# Editing a minibinder against a Natrialba protein

The target is a halobacterial output domain-containing protein from Natrialba.

Target sequence: MASHNSGNPPADGEIVLPPDQYDPESIPGTIVRAVAIGKNVPVTDLSPLYEQVEPDAVVELLGHANTSQSTVRVEFVYEGYRVVVSDDEGLRLHET

Starting minibinder: MEVKDIIKVLIKLLKKLLEAKNEDDAEKILELISDKLEEAIEGSDDDDLRFSIEIREEEEDGQKVVLVTVRIRQGNISFIIDIQLKLKVEEQ

Computed backbone of the complex, before any changes:
């Protein structure tokens, strides 16, 4: 099998989860756990995600896009990470 | 009103935008979004609260494609939503 070099690898400090590797309803917990890993701290050291965004509303918006002809991408900053969630490209986190 | 409350209202209206079936419906909802964000900014005492809405229109395979970007910023809070809508072209 030929080597696959043509993709877009994650940038330095970027965490990428494609949309087929998690349930949309688990996005808030996945974000928190990914940031905790990136900072090398327990999740209990992080501020609650809901203090900065409405994660349940974001999950609903992304789920609604999946049932329509539309795509949605949401971006925000959480605990020093730029978080990007999209219904067609998955979850990306980048240390800022 | 706090920025997270503004974001909640925005997301609620964006869900309705995703349900738009044609360009006329989408335009009405986008106008409502703009009006609500302007109202929220006027009701806020925070001088560093800003928003912008950017709309681009393209055509792809006989469908209108509308690209909407909404940005809300206040201090270290940054919230950006990009939406791509495929709508029927309003023609015979």
């Amino acid at each position: 099998m030929a080597s696959h070099n043509s993709g877009n690898p994650p940038a330095d400090g970027e965490i990428v989860l494609p949309p087929d590797q998690y349930d949309p309803e688990s996005i808030p917990g996945t974000i928190v756990r990914a940031v905790a890993i990136g900072k090398n701290v327990p999740v209990t050291d992080l501020s609650p995600l809901y203090e900065q965004v409405e994660p349940d509303a974001v999950v609903e918006l992304l789920g609604h896009a999946n049932t329509s002809q539309s795509t949605v991408r949401v971006e925000f900053v959480y605990e020093g990470y730029r978080v990007v969630v999209s219904d067609d490209e998955g979850l990306r986190l980048h240390e800022t | 009103m706090e920025v997270k409350d503004i974001i909640k209202v925005l997301i609620k209206l964006l869900k309705k935008l995703l349900e738009a079936k044609n360009e006329d419906d989408a335009e009405k909802i986008l106008e409502l979004i703009s009006d609500k964000l302007e109202e929220a900014i006027e009701g806020s005492d925070d001088d560093d609260l800003r928003f912008s809405i950017e709309i681009r229109e393209e055509e792809e395979d006989g469908q209108k494609v509308v690209l909407v970007t909404v940005r809300i910023r206040q201090g270290n809070i940054s919230f950006i939503i990009d939406i791509q809508l495929k709508l029927k072209v309003e023609e015979q």

All structures and binding effects described here are computed predictions, not measurements.

## Trial 1: Lys8→Asn, Ile11→Met, Phe79→Asn, Asp82→Tyr

In the binder's first helix, Lys8 rests on target Glu54, and Ile11 on target Ala57, Val58 and Leu61. In its third strand, Phe79 lies against target Val53, Val58, Val74 and Phe76, while Asp82 pairs backbones with target Arg73. What happens when all four change?

Computed binding stays about level, so the starting design remains the current lead. Asn8 and Met11 keep their partners, but Asn79 leaves the hydrophobic patch. The strand slides, pairing Tyr82 with target Glu75, and contacts in this shifted pose may offset the loss.

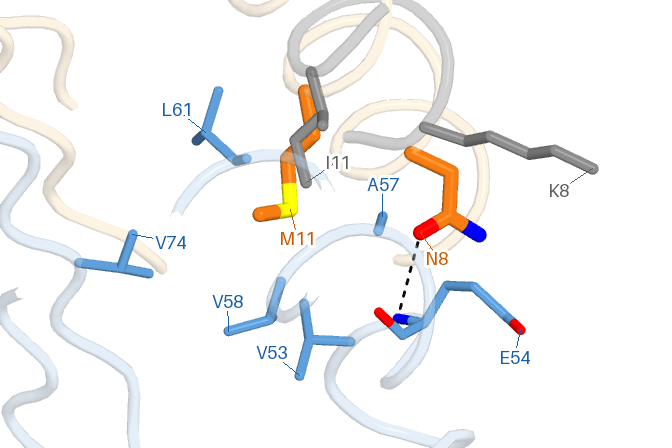
Ile11→Met and Lys8→Asn near target Glu54, Ala57, Val58 and Leu61, with old side chains gray, new ones orange and target residues blue. In every panel, a dashed line is a polar contact in that particular model; the text follows the consensus of the predictions, so the two can differ.

## Trial 2: Ile7→Tyr, Glu19→Ile, Gln84→Tyr, Lys86→Glu

On the binder's helix, Ile7 grazes target Gln52 and Glu19 hydrogen-bonds to target His64. On its strand, Gln84 pairs with target Thr71 and Lys86 brushes target Gln69 and Ser70. How do these replacements fare?

Predicted affinity falls sharply. Tyr84 adds packing on target Thr71, but Tyr7 gains nothing, Ile19 loses the hydrogen bond and Glu86 has no lasting contact. The helix also loses some packing, and no single edit can be blamed.

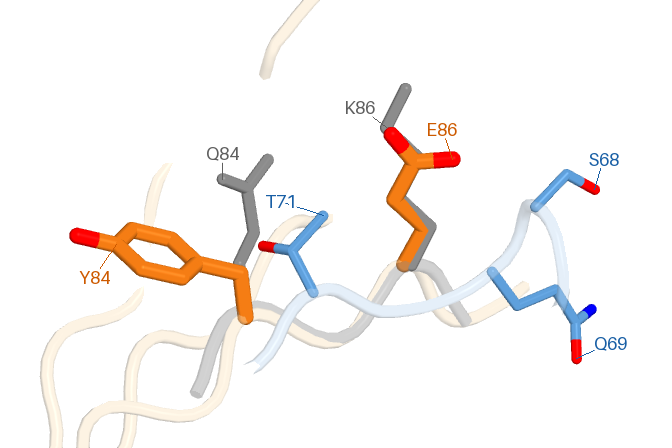
Gln84→Tyr and Lys86→Glu beside target Ser68, Gln69 and Thr71.

## Trial 3: Lys4→Asn, Asp82→Arg

Binder Lys4 lightly touches target Tyr50, Glu51, Gln52 and Glu54, and Asp82 pairs with target Arg73. What comes of moving a positive charge from helix to strand?

The edits are predicted to weaken binding. Arg82 forms a salt bridge with target Glu75, but Asn4 only skims target Glu54, and the helix loses contacts with target Val58 and Leu61. Looser helix packing may outweigh the new bridge.

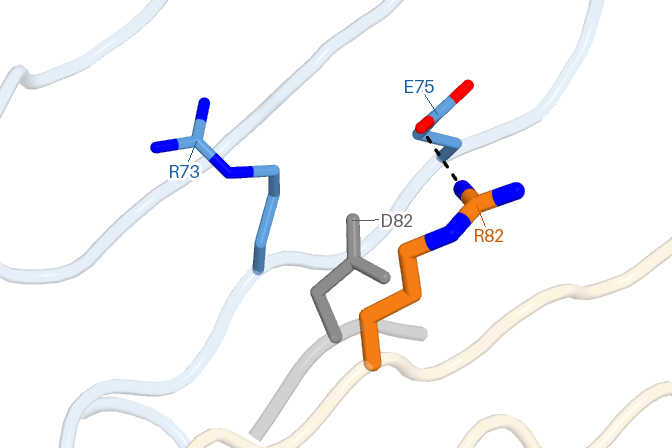
Asp82→Arg with target Arg73 and Glu75.

## Trial 4: Gln84→Lys

Binder Gln84 hydrogen-bonds to target Thr71, backbone to backbone. Does its side chain matter?

Predicted affinity hardly moves, and the edit is set aside. Lys84 makes the same bond, as one would expect of a contact made by the main chain.

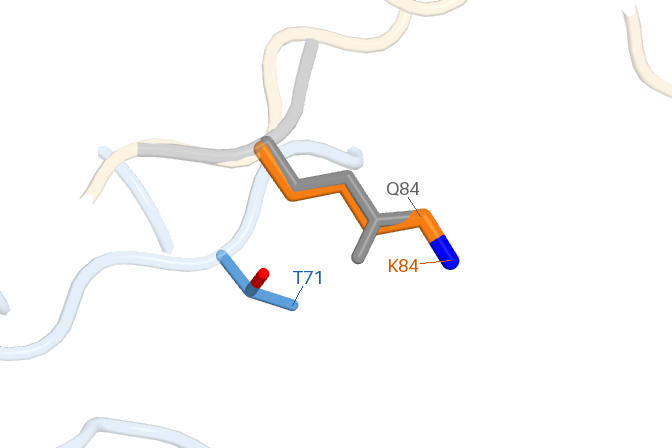
Gln84→Lys next to target Thr71.

## Trial 5: Ile7→Gln, Ile77→Asn, Gln84→Lys, Lys86→Arg

Binder Ile7 sits at the fringe of target Gln52, and Ile77, in the third strand, has no consistent partner. Gln84 pairs with target Thr71, and Lys86 just reaches target Gln69 and Ser70. What does this more polar set do?

It is expected to enhance affinity, and all four edits enter the current lead. Gln7 hydrogen-bonds to the backbones of target Gln52 and Glu54 and packs against Val53. Arg86 hydrogen-bonds with target Gln69 and Ser70, while Asn77 only grazes target Gln52. Since Lys84 did little alone, the new bonds at both ends of the interface are the likelier explanation.

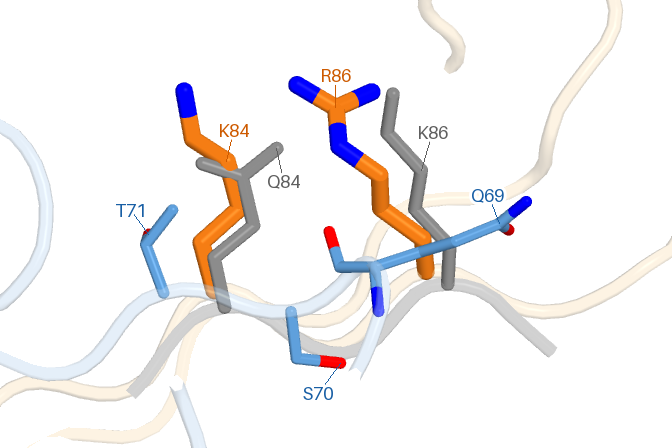
Lys86→Arg and Gln84→Lys along target Gln69, Ser70 and Thr71.

## Trial 6: Lys4→Leu

In the current lead, binder Lys4 hydrogen-bonds to the backbone of target Tyr50 and leans on Tyr50 and Val53. How does a nonpolar side chain compare?

Computed binding goes up, and Leu4 is carried forward. It lies against target Val53 and Glu54, suggesting that hydrophobic packing is worth more here than an exposed hydrogen bond.

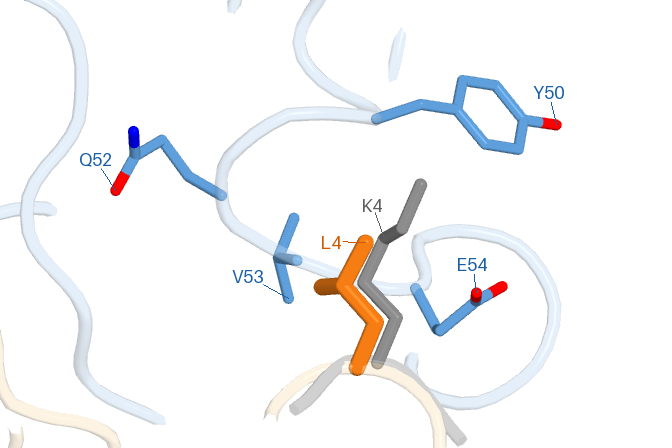
Lys4→Leu among target Tyr50, Gln52, Val53 and Glu54.

## Trial 7: Asp24→Lys, Ser78→Gly, Phe79→Val, Arg86→Asp

Binder Asp24, in the second helix, has no stable target contact, and Ser78 skims target Glu75 through Val77. Phe79 covers target Val53, Val58 and Val74, and Arg86 holds target Gln69 and Ser70. What follows from changing them together?

The combination is predicted to impair binding severely. Val79 trades its former partners for target Phe76, and Asp86 scarcely reaches the target loop. Both ends of the binder's strand probably lose grip, and a flexible Gly78 may loosen it further.

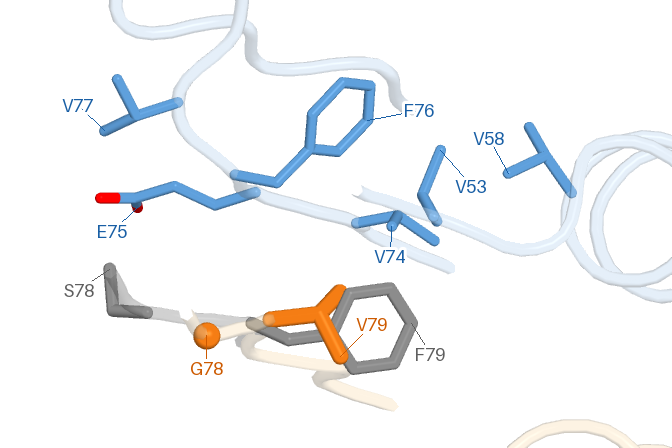
Phe79→Val and Ser78→Gly near target Val53, Val58, Val74 and Phe76.

## Trial 8: Leu18→Lys, Asp82→Asn, Lys84→Arg, Arg86→Trp

The binder's helical Leu18 nestles against target His64, Ala65 and Val72. Asp82 and Lys84 pair with target Arg73 and Thr71, and Arg86 meets target Gln69 and Ser70. Where do these edits take the design?

Predicted affinity falls. Strand pairing survives, and Trp86 spreads over target Gln69 through Thr71. Lys18 hydrogen-bonds to the backbone of target Leu61 but brings a charge beside nonpolar Ala65 and Val72, a plausible cost that this trial cannot isolate.

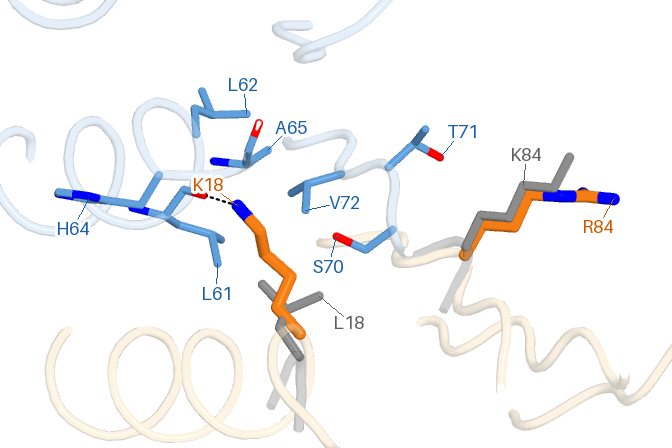
Leu18→Lys and Lys84→Arg with target Leu61, His64, Ala65, Thr71 and Val72.

## Trial 9: Lys8→Glu, Ile83→Pro

Binder Lys8 lies on target Glu54, while Ile83, mid-strand, makes glancing contact with target Thr71 and Val72. What do a charge reversal and a proline bring?

Computed binding goes down steeply. Glu8 puts a negative charge near target Glu54. Pro83 touches the target as lightly as before, but proline lacks a backbone NH and suits strands poorly. Repulsion, strand distortion or both could be responsible.

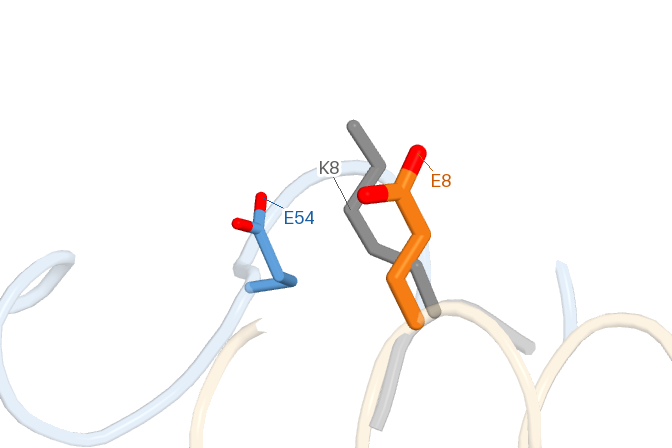
Lys8→Glu beside target Glu54.

## Trial 10: Phe79→Asn, Lys84→His

Binder Phe79 sits on target Val53, Val58 and Val74, and Lys84 pairs with target Thr71. How does the strand respond to replacing both?

Predicted binding is essentially unchanged, and the current lead stands. Asn79 makes no lasting contact, and the strand slides as in trial 1, pairing His84 with target Arg73. An alternative register again seems to compensate for the missing ring.

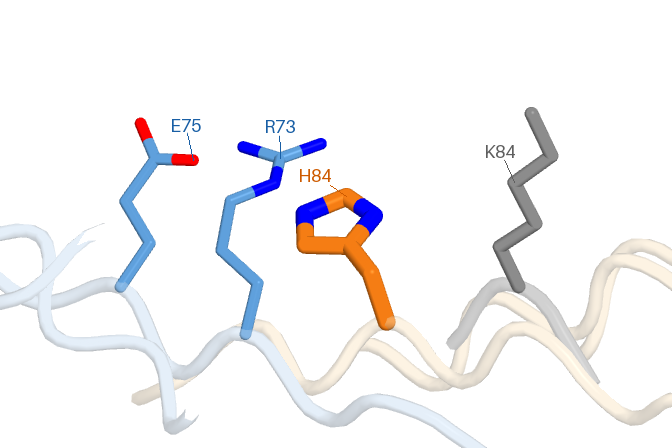
Lys84→His near target Arg73 and Glu75, with the old binder laid onto the new pose.

## Trial 11: Phe79→Ile

Can isoleucine stand in for binder Phe79 against target Val53, Val58 and Val74?

The edit is expected to reduce affinity. Of those partners, Ile79 keeps only Val74, and binder Ile81 loses target Leu61. In this pose, the ring apparently bridges a gap that a shorter, branched side chain cannot.

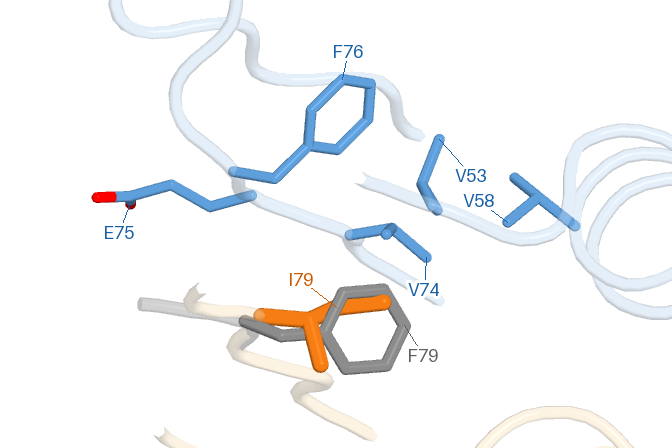
Phe79→Ile facing target Val53, Val58, Val74 and Phe76.

## Trial 12: Lys8→Leu

Binder Lys8 lies against the acidic target Glu54. Is its positive charge needed?

Computed binding holds steady, so Lys8 stays. Leu8 packs on the same residue, which suggests that the contact depends little on charge attraction.

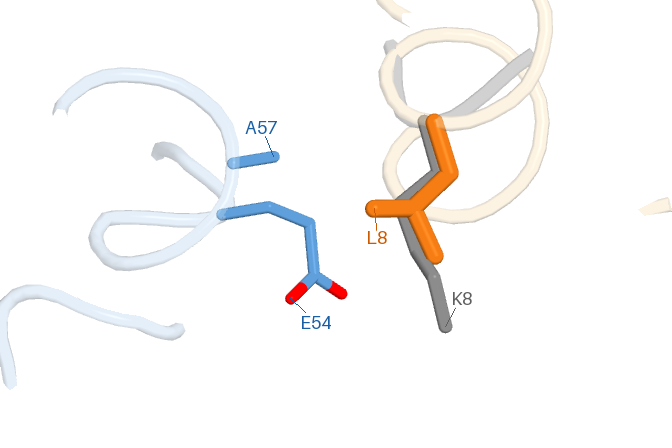
Lys8→Leu with target Glu54 and Ala57.

## Trial 13: Glu19→Gln, Leu85→Phe

Binder Glu19 hydrogen-bonds to target His64, and Leu85, on the strand, brushes target Ser70. What difference do an amide and a ring make?

Predicted affinity is much the same, and neither edit is kept. Gln19 loses the hydrogen bond and Phe85 gains no new partner, so the bond to target His64 looks dispensable.

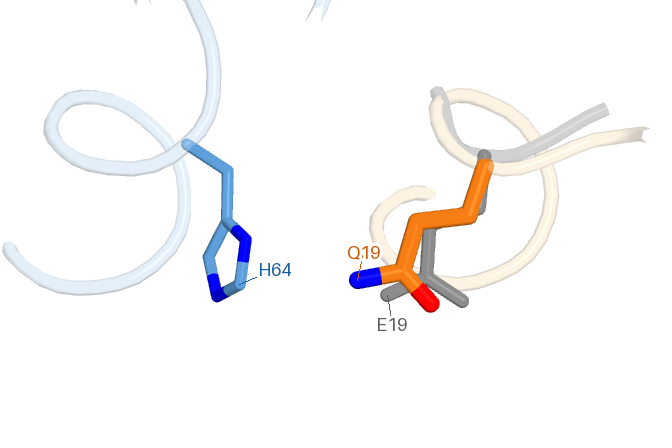
Glu19→Gln next to target His64.

## Trial 14: Gln7→Tyr, Ile11→Ala, Glu19→Arg, Arg86→Met

Binder Gln7 bonds to the target backbone at Gln52 and Glu54, and Ile11 covers target Ala57, Val58 and Leu61. Glu19 bonds to target His64, and Arg86 engages target Gln69 and Ser70. How does the design take these edits?

They are predicted to weaken binding greatly. Tyr7, Arg19 and Met86 all lose their predecessors' hydrogen bonds, and little Ala11 no longer reaches target Val58. The losses probably add up.

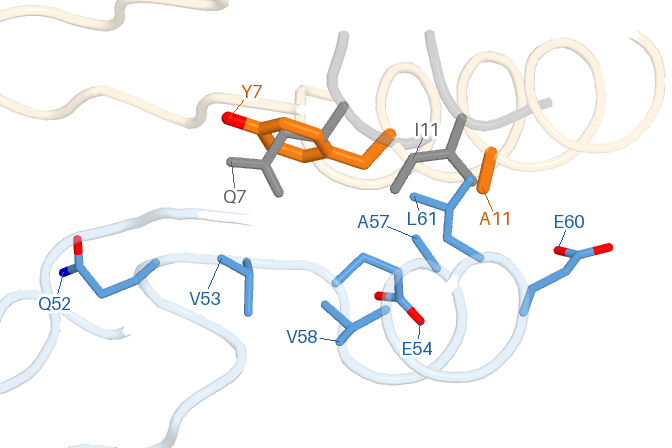
Ile11→Ala and Gln7→Tyr along target Gln52, Glu54, Ala57, Val58 and Leu61.

## Trial 15: Val3→Tyr, Lys15→Ile

Both sites lie in the binder's first helix. Val3 has no regular target partner, while Lys15 forms a salt bridge with target Glu60 and rests on Leu61 and His64. What happens without that charge?

The pair is predicted to improve binding and joins the current lead. Ile15 packs against target Glu60, Leu61 and His64, whereas Tyr3 only grazes target Gln52. Nonpolar cover over the target helix may beat an exposed salt bridge, though neither edit is tried alone.

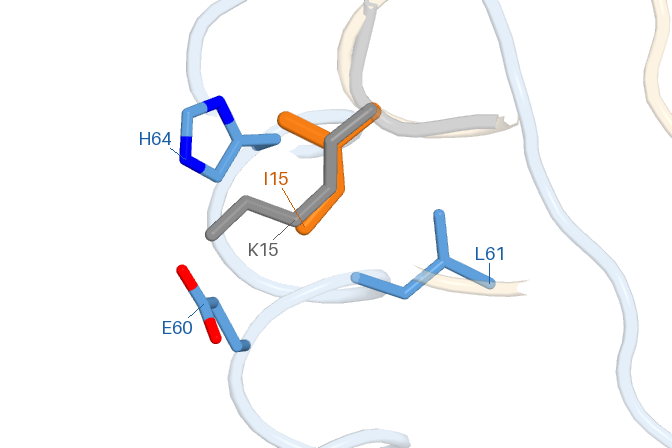
Lys15→Ile against target Glu60, Leu61 and His64.

## Trial 16: Gln7→Val

Binder Gln7 hydrogen-bonds to the backbones of target Gln52 and Glu54 and touches Val53. How does valine do in its place?

Computed binding goes down. Val7 makes no persistent target contact, probably because it has neither the reach nor the amide to engage that backbone. This supports a role for Gln7 in trial 5.

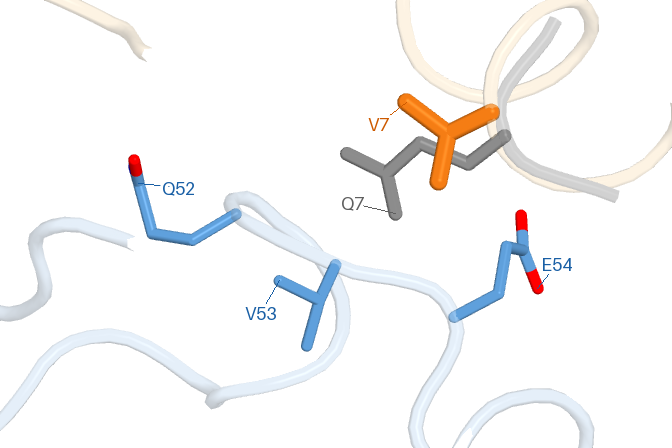
Gln7→Val near target Gln52, Val53 and Glu54.

## Trial 17: Phe79→Ile, Asp82→Thr, Ile83→Val, Lys84→Glu

Binder Phe79 spans target Val53, Val58 and Val74, and Asp82 now both pairs and forms a salt bridge with target Arg73. Ile83 skims target Thr71 and Val72, and Lys84 pairs with Thr71. What does reworking this strand do?

Predicted affinity shows no real change, and the edits are dropped. Ile79 again packs only on target Val74 and Thr82 loses the salt bridge, but Glu84 adds hydrogen bonds to target Ser70 and Thr71. These may offset the cost that Ile79 carries alone.

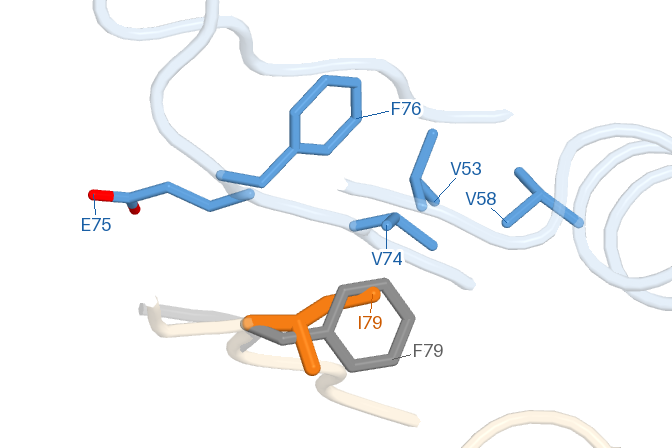
Phe79→Ile beside target Val53, Val58, Val74 and Phe76.

## What this target wants from a binder

The best design comes from trial 15 and carries Val3→Tyr, Lys4→Leu, Ile7→Gln, Lys15→Ile, Ile77→Asn, Gln84→Lys and Lys86→Arg. It is predicted to bind far better than the start, with a confidently modelled interface.

Final sequence: MEYLDIQKVLIKLLIKLLEAKNEDDAEKILELISDKLEEAIEGSDDDDLRFSIEIREEEEDGQKVVLVTVRIRQGNNSFIIDIKLRLKVEEQ

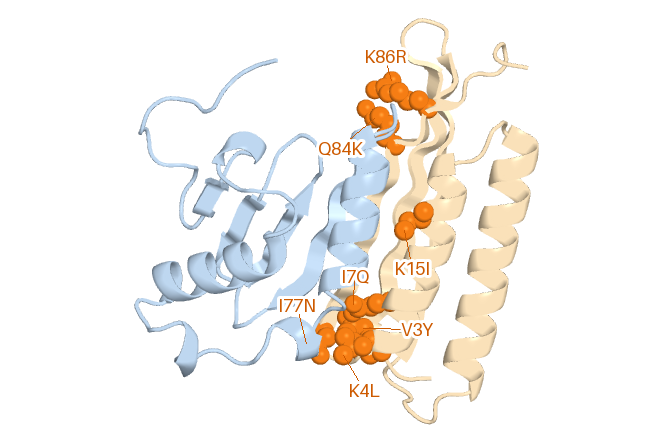
The final complex, with the target pale blue, the binder pale orange and side chains that differ from the start as orange spheres.

The predictions favor a binder helix with a largely nonpolar face: Leu4 on target Val53, and Ile11, Ile15 and Leu18 along the target surface from Ala57 to Ala65. Position 7 is the exception, where glutamine's amide reaches the target backbone at Gln52 and Glu54.

They also favor a binder strand whose positions 80, 82 and 84 pair backbones with target Glu75, Arg73 and Thr71, with some freedom of side chain at 82 and 84. In this register, binder Phe79 and Ile81 cover the hydrophobic patch around target Val74, and Arg86 secures the loop at target Gln69 and Ser70.

The clearest things to avoid are valine at binder position 7 and isoleucine at 79 without compensating changes. Tyrosine at 7, acids at 8 or 86, alanine at 11, lysine at 18 and proline at 83 also deserve caution, although each appears only alongside other edits in designs predicted to bind more weakly.